The target is a parallel beta helix pectate lyase-like protein from Collimonas sp. PA-H2.

Target sequence: MTIHAGWRGVVMGGGGNVLRDSTIDVDGHTAVYMYGPGSIIENNTIIIHRNGDAKPFDAAIKLRDAHGAVVRNNRIIYKGGWLGKAPAAVNLLDSTDVLIEGNTVENFDKLVRINGDSKYAEKDNSLK

Starting minibinder sequence: DRIYQYRVEFDGYIFIFNVPDDDDPVYDDRVVDDDDDDYSYIVSIRREGGHLYVYIRDKDNNLLKVQRLR

Predicted complex (target, then binder):
């Protein structure tokens, strides 16, 4: 299923959220915001058409209070202009026990940026 | 035991809520738009008058949107 989230992306809250098997193609700096524990983001194609410099906390996927979250097997693509600074693919804020694995990430500054009291494990990701 | 998914569009976002089929829990959530701006919305789902509503407020608790879900 293809989700074209207007200018700013898709927001899922309340914990236990699942986003899978989707294409999310946005013109903004963030495609997915997930708030709360136990969230799963898997097997998606996420595309960012950002223009201009990324702000310090911009990311294609923003997780907050997302304890135990799993970000798995996603294809995450930054298609912003060469003149700007690319964002991170995933930003963690106050999120622990996060697993980030098997993702293919293209043209982002880094795979993960952490903020607050955040801890994660990564495995088998590709950053190019 | 079923979970119903609702979609609400506001301010260029698509908010997706997973609401159990049981009686409707009151739910509050927040969206951080940009950490540099400390910008957020407060989202609540409430049952009122036999109907389910979503409320979107800013960080100062000003009501920005109300929408009946069912």
């Amino acid at each position: 299923m293809t989700i074209h989230a207007g200018w700013r992306g898709v927001v899922m809250g309340g914990g236990g959220n699942v986003l899978r098997d989707s294409t999310i193609d946005v013109d903004g700096h963030t495609a997915v915001y997930m708030y709360g524990p136990g969230s799963i983001i898997e097997n998606n194609t996420i595309i960012i058409h950002r223009n201009g410099d990324a702000k310090p906390f911009d990311a294609a996927i923003k997780l907050r209070d997302a304890h135990g979250a799993v970000v798995r097997n996603n294809r995450i693509i930054y298609k912003g202009g060469w003149l700007g600074k690319a964002p991170a693919a995933v930003n963690l804020l106050d999120s622990t026990d996060v697993l980030i694995e098997g993702n293919t990430v293209e043209n982002f500054d880094k795979l993960v940026r952490i903020n607050g009291d955040s801890k994660y494990a990564e495995k088998d990701n590709s950053l190019k | 035991d079923r979970i119903y998914q609702y979609r609400v569009e506001f301010d260029g976002y698509i908010f997706i809520f997973n609401v159990p089929d049981d009686d409707d829990p009151v739910y509050d959530d927040r969206v951080v738009d940009d950490d540099d701006d400390d910008y957020s919305y407060i989202v609540s789902i409430r049952r009122e008058g036999g109907h389910l509503y979503v409320y979107i407020r800013d960080k100062d608790n000003n009501l920005l949107k109300v929408q009946r879900l069912r």

Every structure and outcome here is computed, and none comes from measurement.

## Variant 1

In what direction, if any, would phenylalanine in place of the binder's Tyr13 and tyrosine in place of its Asp29 move binding?

Sharply upward, by prediction, and this variant becomes the template. The starting binder cannot be placed reliably, but now Phe13 rests against target Arg8, Val11 and Tyr33, and Tyr29 against target Val11, Gly13 and Tyr35. Both rings plausibly bury the hydrophobic valine, though neither can be credited alone.

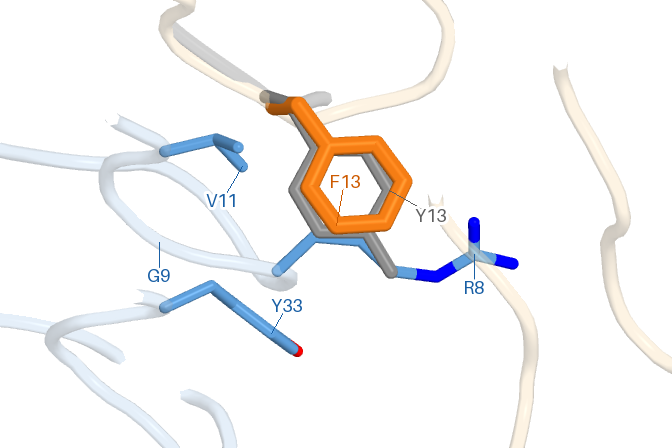
Phenylalanine (orange) in place of Tyr13 (gray), with target Arg8, Gly9, Val11 and Tyr33 (blue). In every panel, a dashed line is a polar contact in that particular model; the text follows the consensus of the predictions, so the two can differ.

## Variant 2

How would you characterise binding with tryptophan in place of both Tyr29 and Val32?

Severely impaired in the model, so the template stays. Trp29 trades target Tyr35 for Gly14. Val32 only grazes target Arg64, while Trp32 makes a backbone hydrogen bond to target Tyr35. Binder Asp38 loses its salt bridge to target Arg8.

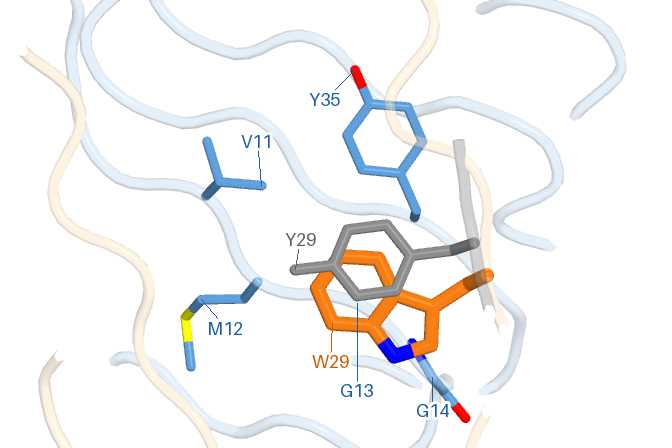
Tryptophan in place of Tyr29, with target Val11, Gly13, Gly14 and Tyr35.

## Variant 3

What happens to binding with glutamine in place of Phe13, tryptophan in place of Tyr29 and isoleucine in place of Arg30?

It likely falls steeply, and no dependable complex emerges. Polar glutamine may poorly replace a ring covering target Val11 and Tyr33, but any of the three substitutions could contribute.

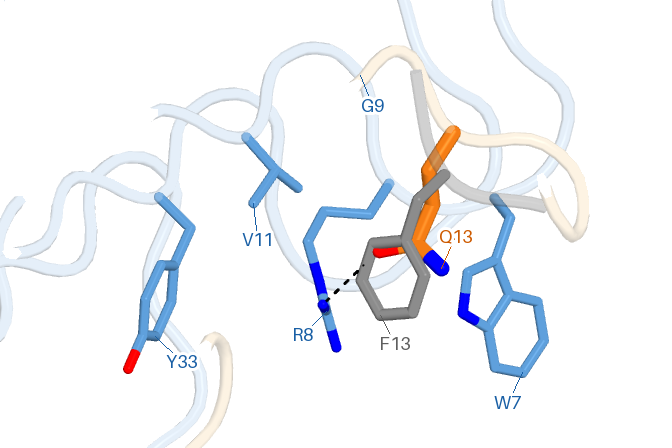
Glutamine in place of Phe13, with target Arg8, Val11 and Tyr33.

## Variant 4

Plainly, do proline in place of Asp11 and valine in place of Arg30 help or harm binding?

They are predicted to harm it greatly, leaving the binder's placement uncertain. In the template, Asp11 makes a salt bridge and backbone hydrogen bond with target Arg8, and Arg30 a backbone hydrogen bond with target Arg64. Proline removes the negative charge and may distort the loop.

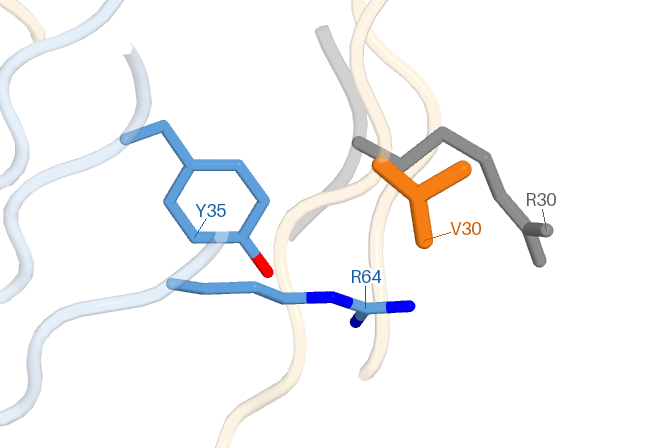
Valine in place of Arg30, with target Tyr35 and Arg64.

## Variant 5

With phenylalanine in place of Asp11 and leucine in place of Phe15, does the binder hold on any differently?

Yes, its modelled hold is far weaker, with no trustworthy arrangement on the target. Losing the charge that pairs with target Arg8, the ring against target Val11, or both could explain this.

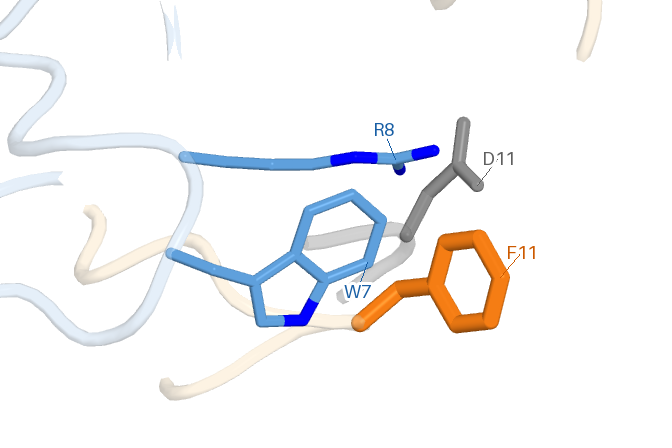
Phenylalanine in place of Asp11, with target Trp7 and Arg8.

## Variant 6

What is the expected outcome of threonine in place of Phe17, tyrosine in place of Val32 and asparagine in place of Asp35?

Probably improved binding, and all three enter the template. Where valine just brushes target Arg64, Tyr32 lies against target Tyr35 and Arg64, with a backbone hydrogen bond to the former. This may outweigh losses nearby: Asn35 gives up aspartate's contacts with target Lys55, Pro56 and Phe57, though it also escapes the like charge of target Asp58. Binder position 17 makes no lasting contact either way.

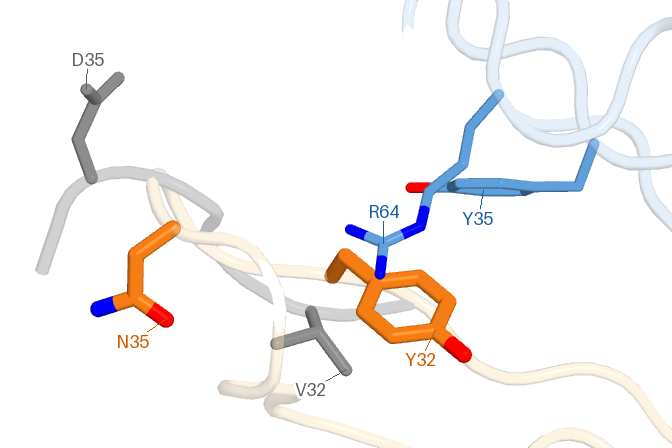
Asparagine in place of Asp35 and tyrosine in place of Val32, with target Tyr35 and Arg64, the old binder overlaid on the new pose.

## Variant 7

Which way, if any, would valine in place of Tyr27 and tyrosine in place of Asp36 move binding?

Far downward, by prediction. Tyr27 covers target Gly14, which valine hardly reaches. Tyr36 exchanges a backbone hydrogen bond to target Arg64 for packing against target Phe57, Lys62, Arg64 and Leu93, which apparently does not compensate.

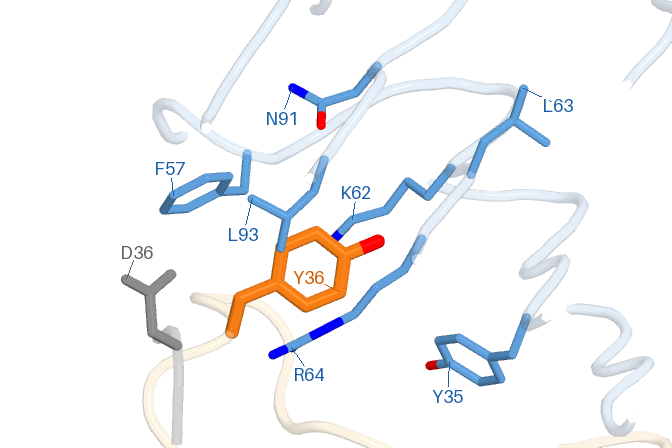
Tyrosine in place of Asp36, with target Phe57, Lys62, Arg64 and Leu93, the old binder overlaid on the new pose.

## Variant 8

How would you describe binding with phenylalanine in place of Arg30 and tryptophan in place of Asp34?

Greatly impaired, as computed. Both positions only skim the target before and after, and binder Ile14 loses contact with target Ala5. These small changes do not explain so large a drop.

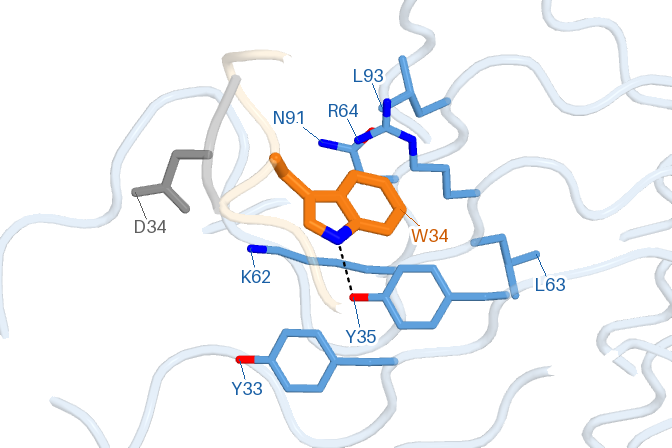
Tryptophan in place of Asp34, with target Tyr33 and Lys62.

## Variant 9

What happens to binding with glutamine in place of both Tyr29 and Asp36?

It likely drops sharply. Gln29 gains a hydrogen bond to the backbone of target Gly14 but leaves target Val11. Gln36 keeps the backbone bond to target Arg64 and adds contact with target Leu93. The new contacts seem a poor trade for the ring.

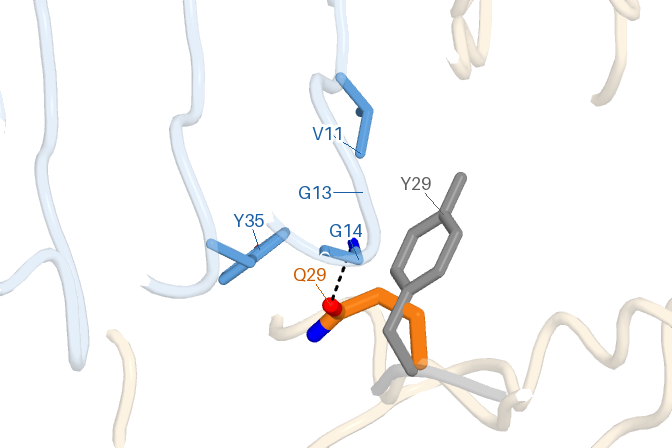
Glutamine in place of Tyr29, with target Val11, Gly13, Gly14 and Tyr35.

## Variant 10

Do glutamate in place of Ile14 and tryptophan in place of Phe15 help or harm?

They badly harm predicted binding. Ile14 pairs backbone to backbone with target Gly9 and Val11, whereas Glu14 keeps only the first bond. Trp15 still meets target Val11. A charge beside this largely nonpolar strand may disturb the pairing, as might the larger ring.

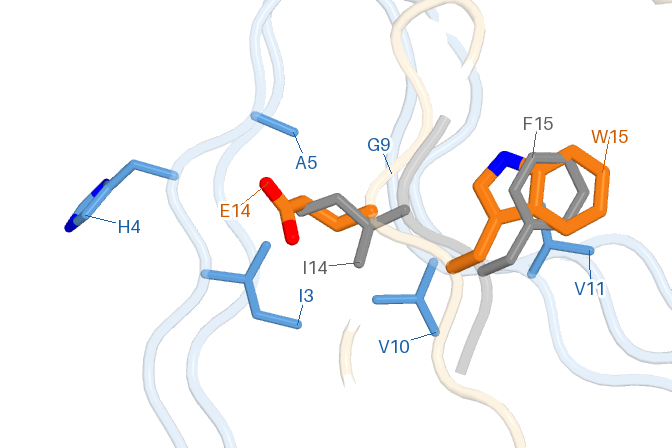
Glutamate in place of Ile14 and tryptophan in place of Phe15, with target Ile3, Gly9 and Val11.

## Variant 11

With arginine in place of Tyr29 and tyrosine in place of Arg30, does the binder's grip change?

Yes, it is predicted to loosen greatly. Arg29 retains target Gly13 but loses target Val11 and Tyr35, suggesting that a flexible, charged chain cannot cover this patch. Tyr30, like the arginine it replaces, scarcely reaches target Tyr35.

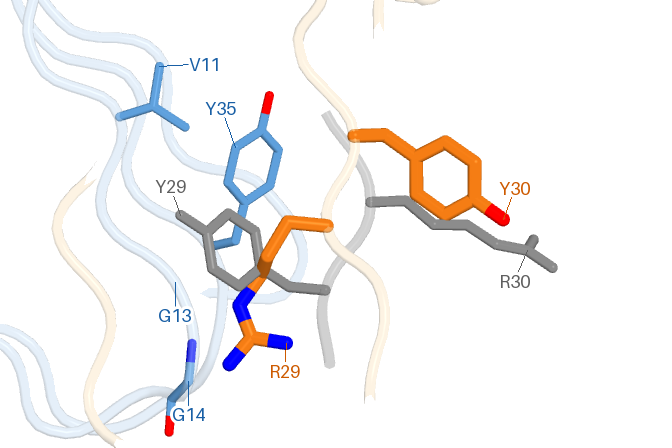
Arginine in place of Tyr29 and tyrosine in place of Arg30, with target Val11, Gly13 and Tyr35.

## Variant 12

What should we expect from methionine in place of Phe13 and asparagine in place of Asp34?

Probably diminished binding. Met13 keeps target Arg8 and Val11 but loses target Tyr33, while Asn34 settles more closely against target Phe57. Hydrophobicity alone may not replace an aromatic ring at binder position 13.

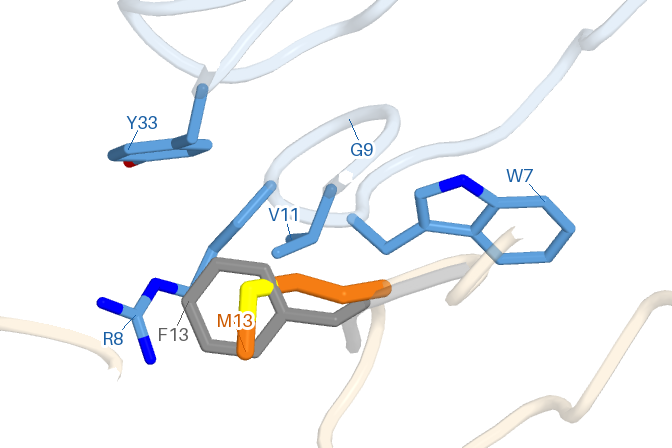
Methionine in place of Phe13, with target Arg8, Val11 and Tyr33.

## Variant 13

In what direction would aspartate in place of both Asn18 and Tyr32 move binding?

Steeply downward in the model. Asp18 loses the hydrogen bond to target Asn17. Asp32 forms a salt bridge with target Arg64 but abandons target Tyr35, and binder Asp36 loses its backbone bond to that arginine. The charge pair appears not to repay these losses.

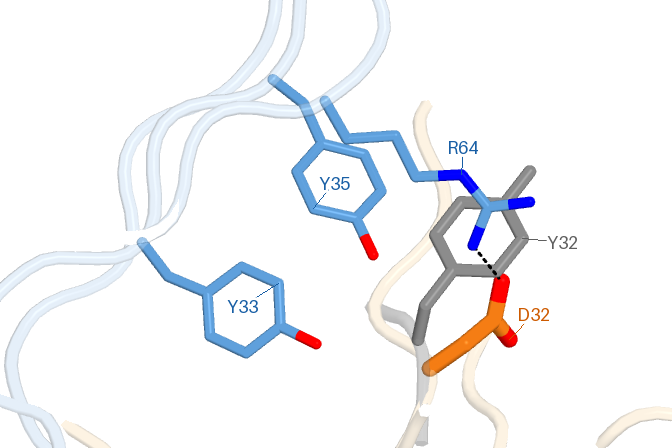
Aspartate in place of Tyr32, with target Tyr33, Tyr35 and Arg64.

## Variant 14

How would you characterise binding with phenylalanine in place of Arg7, proline in place of Asp34 and arginine in place of Val66?

Impaired, by prediction. Binder position 7 still touches target Met1, and position 66 still lacks steady contact. Pro34 trades glancing contacts for packing against target Leu93. It may reshape the loop, which gains salt bridges to target Lys55 and Lys62 but loses its backbone bond to target Arg64.

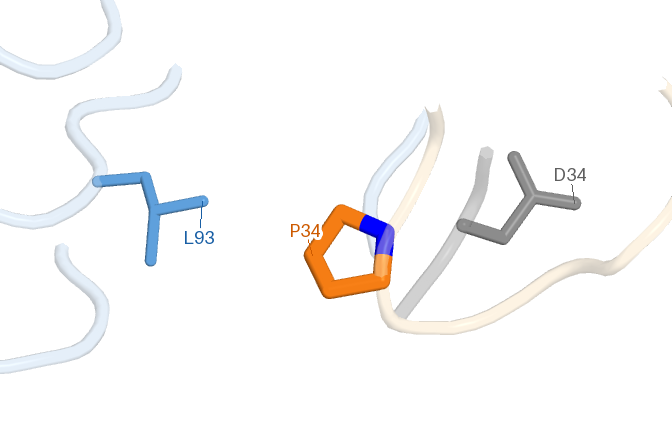
Proline in place of Asp34, with target Leu93, the old binder overlaid on the new pose.

## Variant 15

What happens to binding with leucine in place of both Ile14 and Tyr29, and aspartate in place of Tyr32?

It likely goes far down, and the binder shifts. Leu14 preserves the backbone pairing and adds target Val10. However, Leu29 loses target Val11 and Gly13, and Asp32 again trades packing for a salt bridge with target Arg64. The missing rings are the likelier cause.

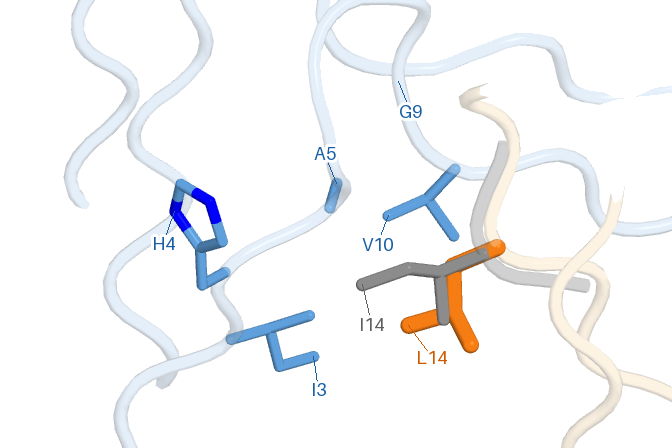
Leucine in place of Ile14, with target Ala5, Gly9 and Val10.

## Variant 16

Plainly, do leucine in place of Ile14 and alanine in place of Asn18 help or harm binding?

They are predicted to help, and both are kept. Leu14 maintains the backbone pairing and moves from target Ala5 to Val10, perhaps a better hydrophobic fit. Ala18 gives up the hydrogen bond to target Asn17, while binder Gln5 gains one to the backbone of target Val18 and binder Tyr27 reaches target Gly13. Neither substitution is tested alone.

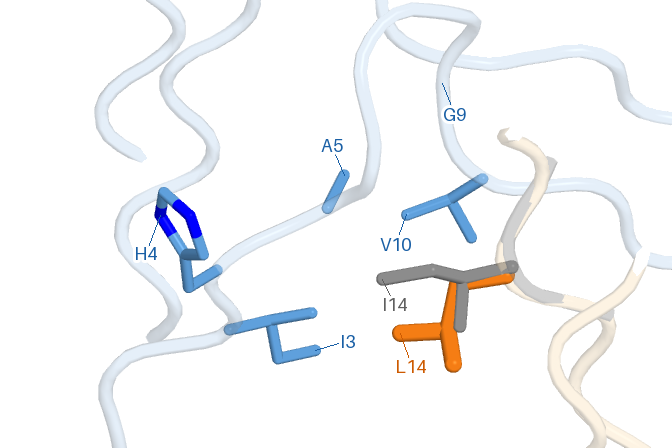
Leucine in place of Ile14, with target Ala5, Gly9 and Val10.

## What does this target want?

Variant 16 is the best design overall, predicted to bind far better than the start. It carries Phe13, Leu14, Thr17, Ala18, Tyr29, Tyr32 and Asn35.

Its sequence: DRIYQYRVEFDGFLFITAVPDDDDPVYDYRVYDDNDDDYSYIVSIRREGGHLYVYIRDKDNNLLKVQRLR

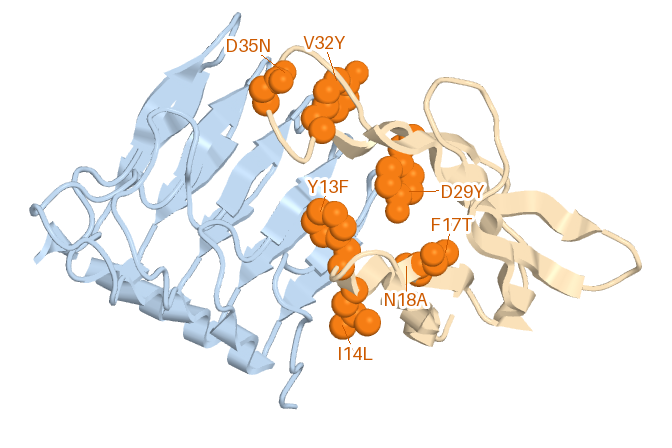
The final complex, with the target pale blue, the binder pale orange and the substituted side chains as orange spheres.

The predictions favor a binder strand that pairs with the backbone of target Gly9 and Val11, with nonpolar Leu14 and Ile16 against target Val10. They also favor aromatic rings across the neighboring surface: Phe13, Phe15 and Tyr29 around target Val11, Tyr27 over target Gly13 and Gly14, and Tyr32 against target Tyr35 and Arg64. Acidic binder loops complete the interface, with Asp11 and Asp33 meeting target Arg8, and Asp36 meeting target Lys62.

Because substitutions always come in groups, advice on single positions is an inference. The predictions favor keeping those rings and avoiding tryptophan at binder positions 15 and 29, negative charge at 14 and 32, and proline or bulky aromatics in place of Asp11, Asp34 or Asp36 where these are tried.